Biochemist: An isoleucine on one of the target's helices sits amid a greasy patch, with a tyrosine one turn along. The target is hydrogenase maturation protease: MKKVLLCVGNELRGDDGVAIALGRLVEEQMPEWSVFFGYDTPESEFGKLRELAPDVIVVADAMSGFKEGEIEFLDLSDERTYLYSTHNLPTPILISYLRGICSKTIFLGISVLLENVLHFSEGLSQGASDSAFVALGRIKELDGMLKG

The starting minibinder is: PPRSEVALSKAPVLMEMAKELGWELSPPEVVEDDGERYRQLTYENDDGSLVFILRDGSGRPRKVYYQAN

Predicted starting complex, target first:
Amino acid sequence: MKKVLLCVGNELRGDDGVAIALGRLVEEQMPEWSVFFGYDTPESEFGKLRELAPDVIVVADAMSGFKEGEIEFLDLSDERTYLYSTHNLPTPILISYLRGICSKTIFLGISVLLENVLHFSEGLSQGASDSAFVALGRIKELDGMLKG
Amino acid sequence: PPRSEVALSKAPVLMEMAKELGWELSPPEVVEDDGERYRQLTYENDDGSLVFILRDGSGRPRKVYYQAN
Repeated sequence: MKKVLLCVGNELRGDDGVAIALGRLVEEQMPEWSVFFGYDTPESEFGKLRELAPDVIVVADAMSGFKEGEIEFLDLSDERTYLYSTHNLPTPILISYLRGICSKTIFLGISVLLENVLHFSEGLSQGASDSAFVALGRIKELDGMLKG
Repeated sequence: PPRSEVALSKAPVLMEMAKELGWELSPPEVVEDDGERYRQLTYENDDGSLVFILRDGSGRPRKVYYQAN
């Protein structure tokens, strides 16, 4: 089974780097996962993703409009799920396109405070750092379900 | 739902996605935005959301908006 984590975000904009931090944890701890660092141009990975032909893609990105620290695998058709896109390509469009490459494409939203992504700064807040570890736990849970 | 801005650099990939996915293109229209006139392309996705690409008189994209359904 070819498992992909596509990480979207920008480490130079504070907590907008939370999914990048998650990607580094998955690379270190879960070597059977292929981690793609899309940053703010995830579309640059589409050719590689088509060639790999994964069985599952998890797209990880920061989001707002939820409680800080909340981490969810989301169905983006839910109208109450208004996502702040920090990478300029609207997330529902990205997910819809990726489902043409891999039908099992899942969005993992990592809630951050909007104020912590609006400024050019390096490093994660403590809340975002903690959320990256919680998100790693959610990836491990998903990995366990995929094996069963 | 209100429109959100999309980075202008995404216009080419959005137009390529529209072709590949068969998004419905509405008849083009002239619109005004921030006191300037544009020729607007409107693409409708499968989920009913909209992508707007505002082009200047030379046909170059100048603004991109997204509107969720």

Structural biologist: That isoleucine is target I93, and the tyrosine is Y97. The binder's first helix lies across them, helped by neighbouring loops and its fourth strand. Every structure and binding effect here is computed, with nothing measured at the bench.

Biochemist: Each trial alters the incumbent, the best binder so far. Gain, loss or no change from A7->T + Y66->W?

Structural biologist: A predicted loss. Loop residue A7 has no steady contact, while Y66, on the fourth strand, rests against target P90 and I93. The variant cannot be placed reliably. Tryptophan may be too bulky, though either replacement could be responsible.

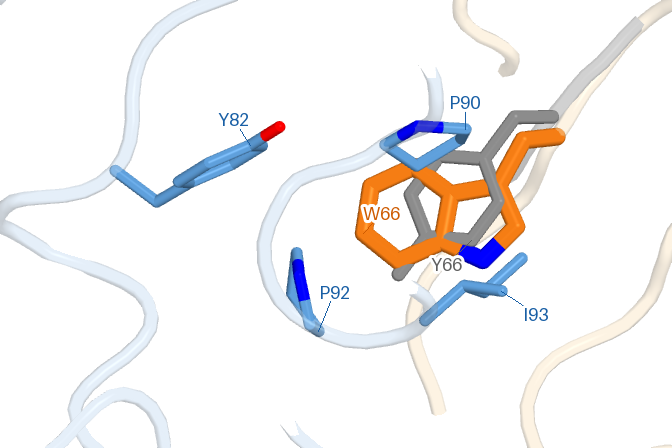
Y66->W near target P90, P92 and I93, with the old side chain gray, the new one orange and target residues blue. Throughout, dashed lines are the polar contacts of just the one model drawn; the text counts only contacts that most of the models share.

Biochemist: How would binding shift with A7->V + L14->F?

Structural biologist: It would likely weaken greatly. Helix residue L14 nestles against target L89 and I93, where a rigid ring may not fit. No dependable pose emerges to confirm that.

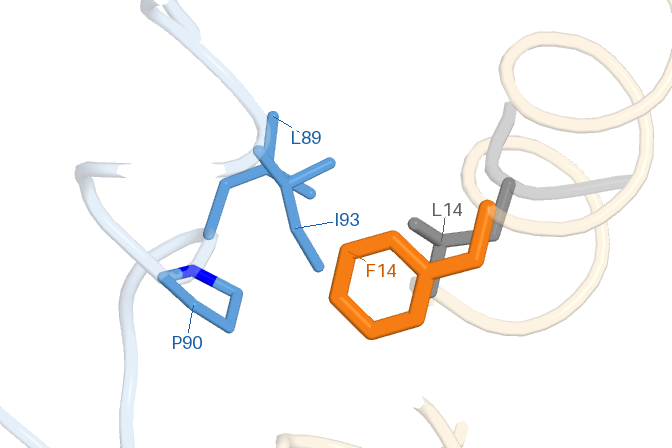
L14->F beside target L89, P90 and I93.

Biochemist: True or false: E20->D + D47->E strengthens binding.

Structural biologist: True, as predicted, and this becomes the incumbent. The shorter acid at helix position 20 keeps its hydrogen bond and packing with target Y97, while loop position 47 stays out of contact. Binder L14 now reaches target P90, M17 reaches L89, and L21 reaches S96. The helix may sit more snugly, but neither replacement can claim sole credit.

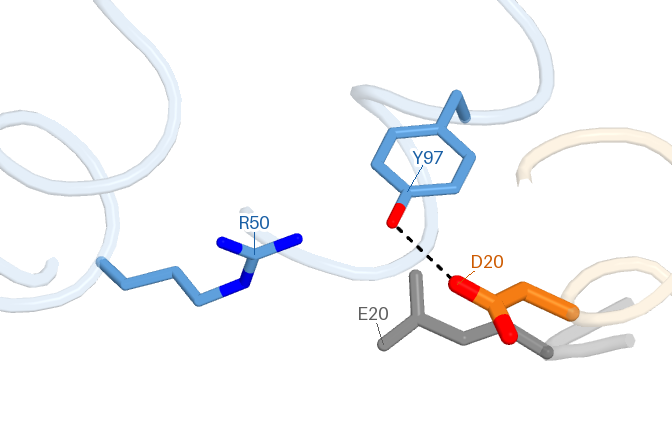
E20->D with target R50 and Y97.

Biochemist: Does L14->P + L50->M favour binding or disfavour it?

Structural biologist: It strongly disfavours it in the prediction, leaving the pose uncertain. L14 covers target L89, P90 and I93, and L50, on the third strand, touches I93. Proline lacks a backbone amide hydrogen and probably disrupts the helix.

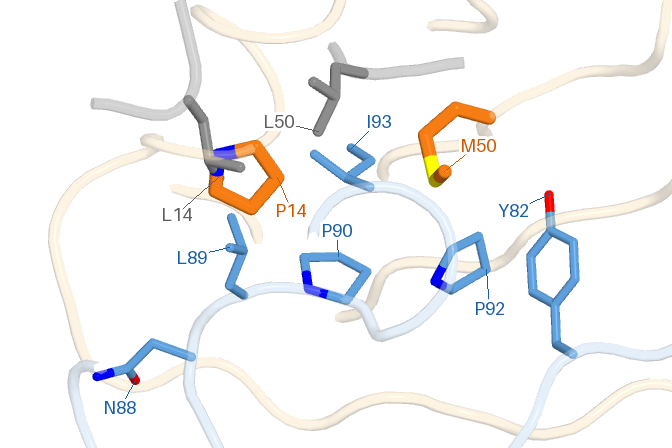
L14->P + L50->M near target L89, P90 and I93.

Biochemist: D20->Y + L21->I: keep or toss?

Structural biologist: Toss; predicted binding worsens. Y20 packs against target Y97 and G100, but trades the hydrogen bond to Y97 for one to the G100 backbone. I21 retains leucine's contacts with target S96 and Y97, while binder A7 loses a backbone hydrogen bond with target T86. The new bond seems not to repay those losses.

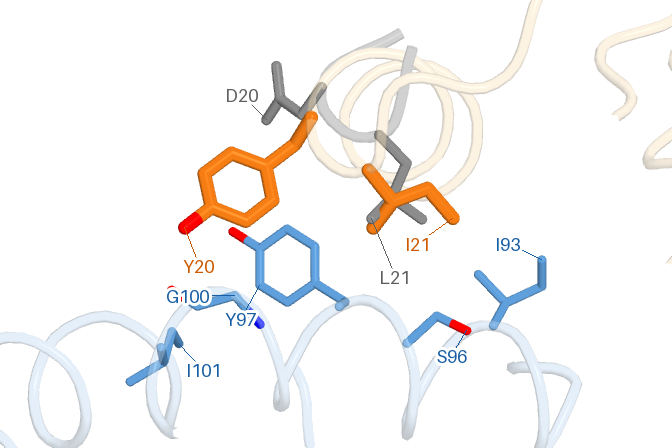
D20->Y + L21->I by target S96, Y97 and G100.

Biochemist: Does L14->K + D20->Y bind more strongly than the incumbent?

Structural biologist: No, computed binding weakens sharply, with no settled pose. Lysine would bring a charge against target L89, P90 and I93, a likely penalty on top of giving up the acid that bonds to Y97.

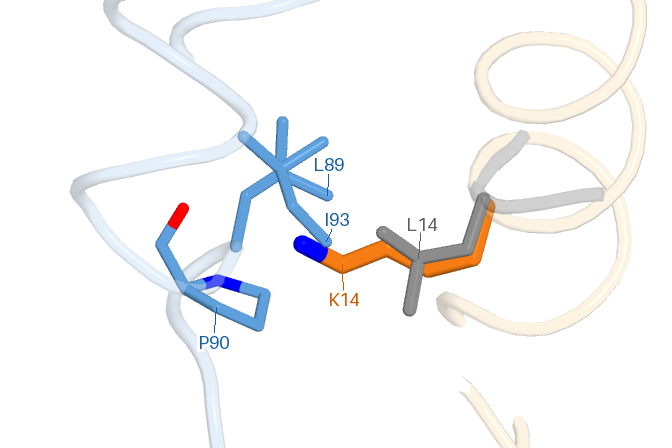
L14->K, overlaid on the earlier design's pose, with target L89, P90 and I93.

Biochemist: Gain, loss or no change from K10->R + Y66->V?

Structural biologist: A large predicted loss. Helix residue K10 forms a salt bridge with target E43, hydrogen-bonds to the D40 backbone and leans on L89. Arginine keeps the charge but has a broader tip, and valine offers less surface to target P90, P92 and I93. Without a trustworthy pose, both remain suspects.

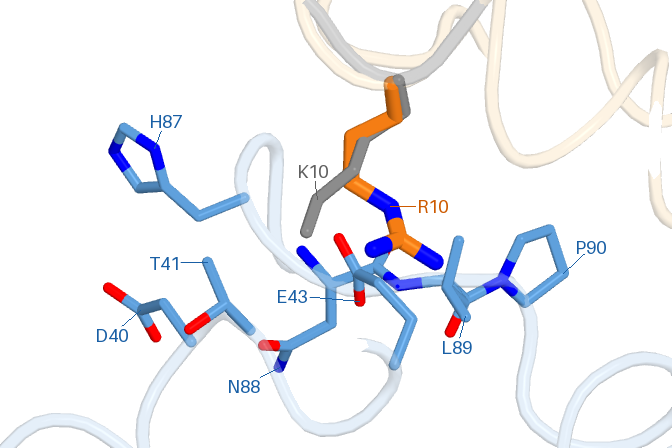
K10->R, overlaid on the earlier design's pose, with target D40, E43 and L89.

Biochemist: How would binding shift with R39->D + N69->Q?

Structural biologist: It would probably strengthen, so both carry forward. Neither position 39, on the second strand, nor the chain's end steadily touches the target before or after. The contacts don't explain this gain.

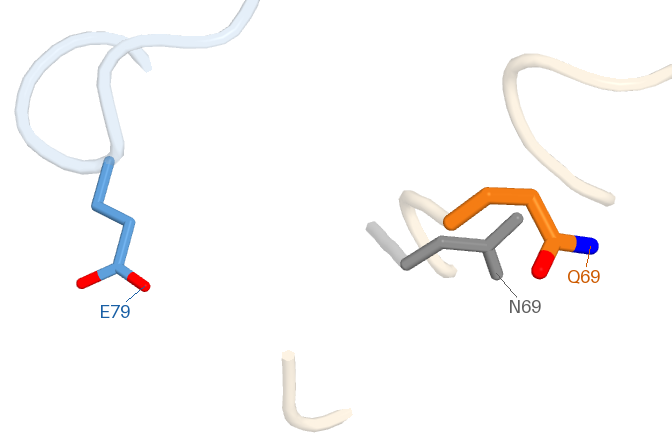
N69->Q with target E79.

Biochemist: True or false: A18->L + N45->D strengthens binding.

Structural biologist: True, by a wide predicted margin, making a new incumbent. Helix residue A18 has no steady contact, whereas leucine reaches target I93. Position 45, on the second strand, stays clear. Binder L14 lets go of target P90, and L50 of I93. Burying I93 under the longer side chain is a plausible cause, although the replacements are never separated.

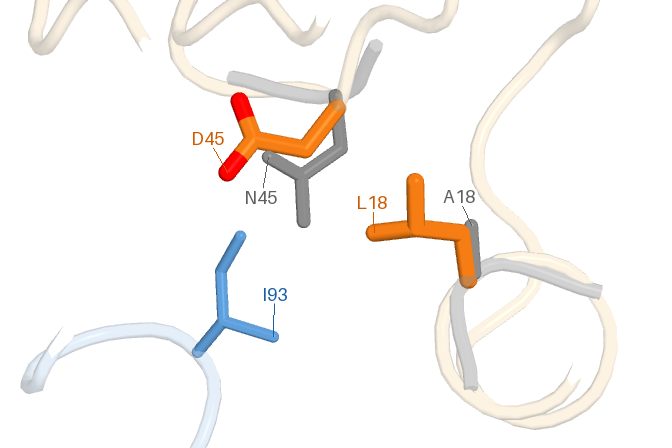
A18->L + N45->D with target I93.

Biochemist: Does M17->I + Y66->M favour binding or disfavour it?

Structural biologist: It heavily disfavours predicted binding. Helix residue M17 spans target F46, L89, I93 and Y97; the shorter, branched isoleucine misses I93. M66 still touches target P90 and I93, but binder D20 loses its hydrogen bond to Y97. Methionine's flexible reach at 17 may matter.

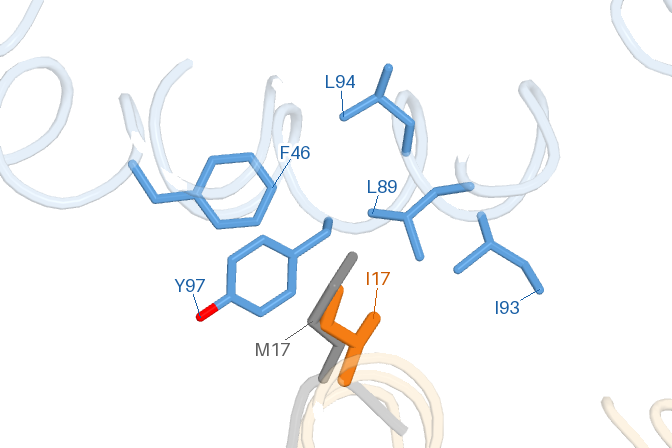
M17->I among target F46, L89, I93 and Y97.

Biochemist: M17->H + L18->F: keep or toss?

Structural biologist: Toss; modelled binding is far worse and the placement doubtful. Polar histidine probably suits M17's greasy pocket poorly, and phenylalanine may crowd target I93 where leucine fits.

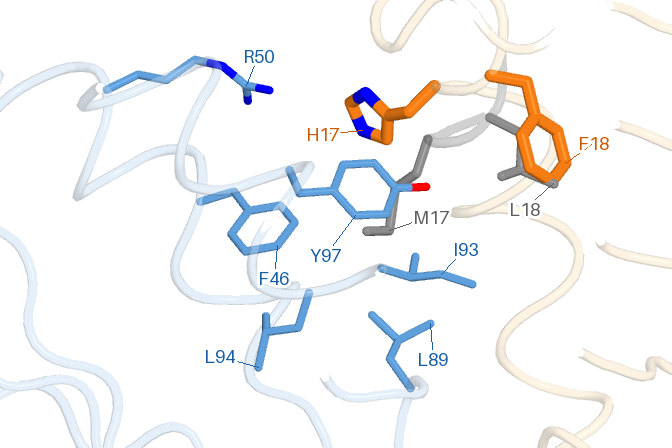
M17->H + L18->F near target F46, I93 and Y97.

Biochemist: Does V6->I + L21->Q beat the incumbent?

Structural biologist: No, predicted binding weakens greatly. Loop position 6 still touches target P90. Q21 keeps target S96 and hydrogen-bonds to the I93 backbone, but leaves Y97, which also loses its bond from binder D20. Binder A7 gains a backbone bond with target H87. Those additions apparently cannot make up for loosening the hold on Y97.

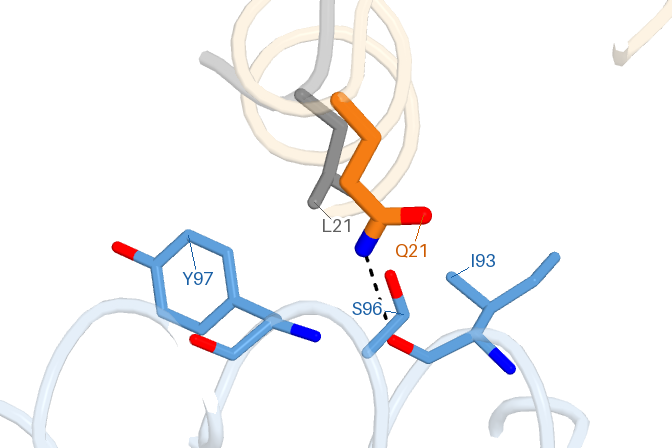
L21->Q beside target I93, S96 and Y97.

Biochemist: Gain, loss or no change from L14->F + Y66->S?

Structural biologist: A steep predicted loss, with no clear docking position. Serine is probably too small to cover target P90 and I93. Phenylalanine at 14 has now fared badly with different partners, suggesting a poor fit against target L89 and I93.

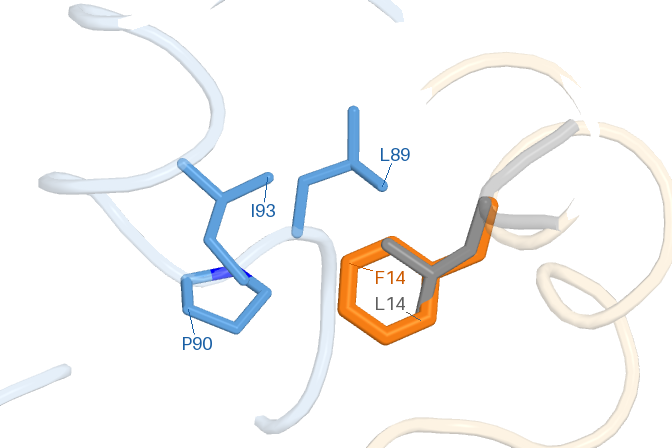
L14->F against target L89, P90 and I93.

Biochemist: How would binding shift with V6->Y + A7->Y?

Structural biologist: It would likely weaken a great deal. Position 6 swaps packing on target P90 for a backbone hydrogen bond with N88, while Y7 settles on N88, L89 and P90. Binder R3 and S9 gain hydrogen bonds to the target's L83 backbone and N88, respectively. Binder L50 regains target I93, but L18 loses it. The rearranged loop may pull the helix from its better seat.

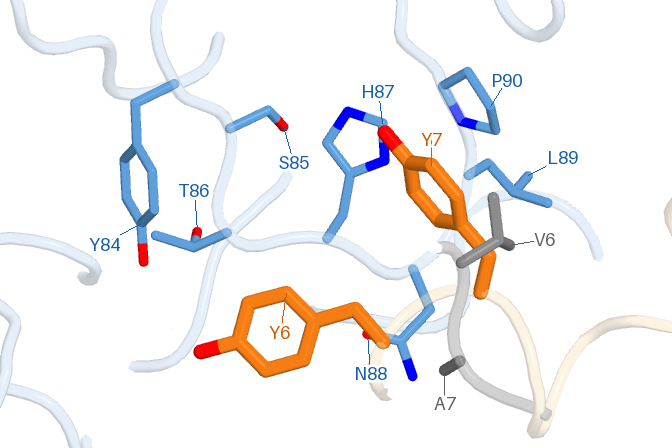
V6->Y + A7->Y along target N88, L89 and P90.

Biochemist: True or false: L18->Q + D20->L strengthens binding.

Structural biologist: False; it is expected to be much weaker, and the pose is unresolved. Glutamine puts a polar group by target I93, while leucine cannot hydrogen-bond to Y97. Each seems mismatched to its neighbour.

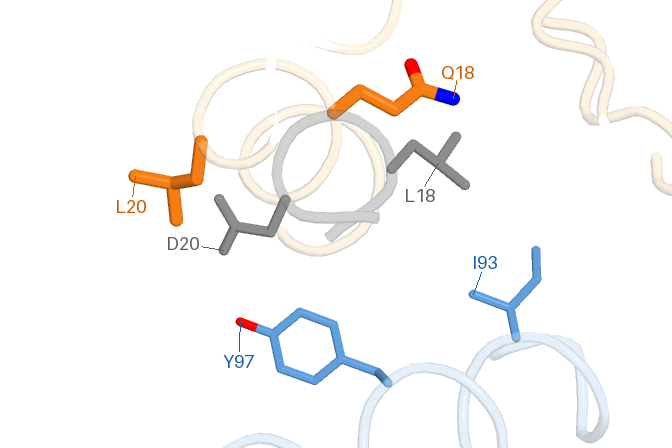
L18->Q + D20->L, overlaid on the earlier design's pose, with target I93 and Y97.

Biochemist: Does D46->P + V64->I favour binding or disfavour it?

Structural biologist: Neither, the prediction suggests, so the incumbent stays. Loop position 46 and strand position 64 make no steady target contact in either form.

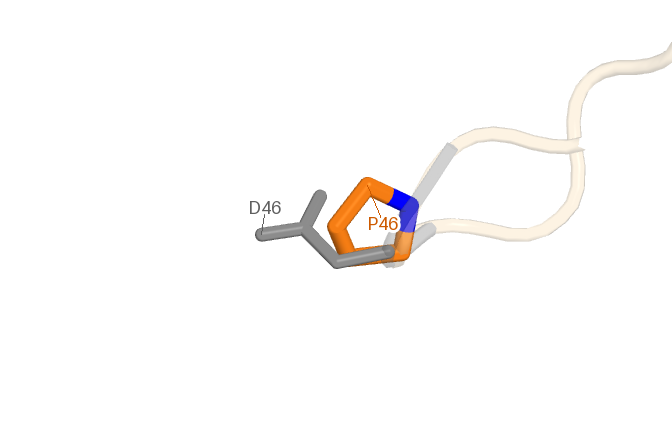
D46->P, with no target residue near enough to draw.

Biochemist: V6->A + K10->M: keep or toss?

Structural biologist: Toss; computed binding falls steeply and no firm pose remains. Methionine resembles lysine's stem but lacks the charged tip that engages target E43 and the D40 backbone. Alanine also offers target P90 less surface than valine.

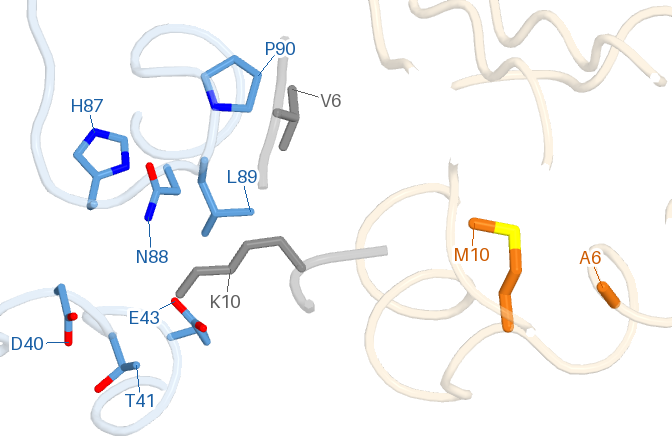
V6->A + K10->M, overlaid on the earlier design's pose, with target D40, E43 and P90.

Biochemist: Does A7->Y + D20->E bind more strongly than the incumbent?

Structural biologist: No; predicted binding roughly matches, and the incumbent stands. Y7 adds packing and a backbone hydrogen bond at target N88. E20 keeps its hold on target Y97 and adds a salt bridge with R50. These may be too exposed to pay off. Since tyrosine at 7 is tolerated here, V6->Y looks the likelier culprit in the earlier pairing.

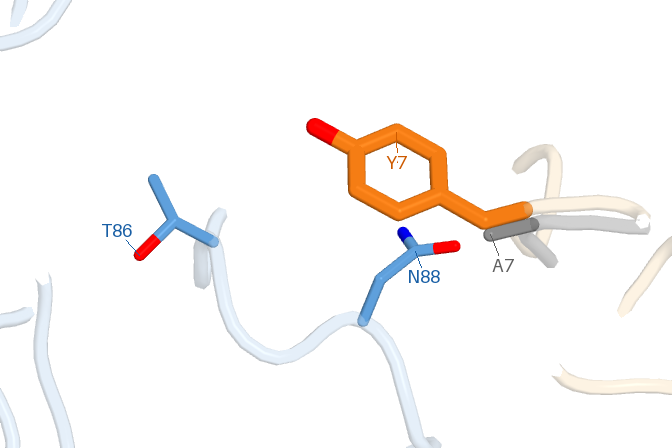
A7->Y next to target T86 and N88.

Biochemist: Gain, loss or no change from K10->L + L14->G?

Structural biologist: A large predicted loss, without a credible pose. Leucine cannot form a salt bridge with target E43, and glycine removes the side chain covering L89 and I93 while probably loosening the helix.

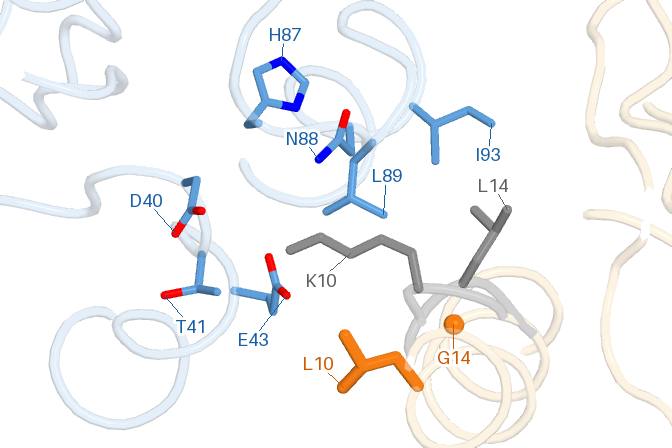
K10->L + L14->G, overlaid on the earlier design's pose, with target E43, L89 and I93.

Biochemist: Which design comes out best?

Structural biologist: The one carrying E20->D + D47->E + R39->D + N69->Q + A18->L + N45->D. It has a confidently modelled interface and is predicted to bind far better than the start. Its sequence is: PPRSEVALSKAPVLMEMLKDLGWELSPPEVVEDDGERYDQLTYEDDEGSLVFILRDGSGRPRKVYYQAQ

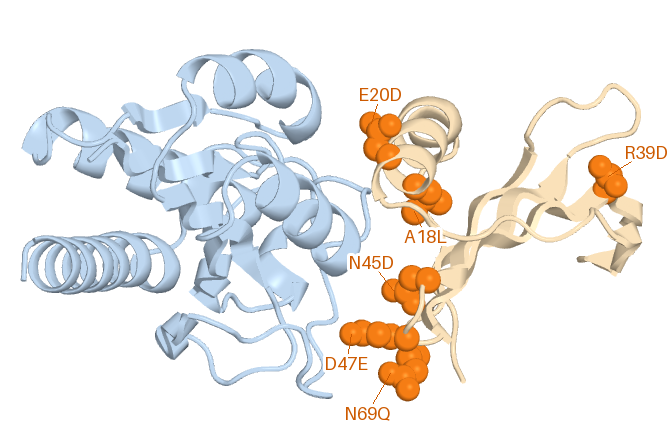
The final complex, with the target pale blue, the binder pale orange and side chains that differ from the start as orange spheres.

Biochemist: So what does this target want from a binder?

Structural biologist: The predictions favour a helix laying nonpolar side chains over target F46, L89, I93 and Y97: leucine at binder positions 14, 18 and 21, and methionine at 17. Binder V6 and Y66 cover target P90, with Y66 and W23 also touching I93. At the edges, they favour lysine at 10, backed by V13, facing target E43, and an acid at 20 bonding to target Y97.

Because the replacements come in pairs, individual preferences are inferences. Still, the predictions argue against rings, charge, proline or glycine at 14, polar residues at 17, 18 or 21, and replacing K10 or Y66. They also discourage buying peripheral hydrogen bonds at the cost of the grip on target I93 and Y97.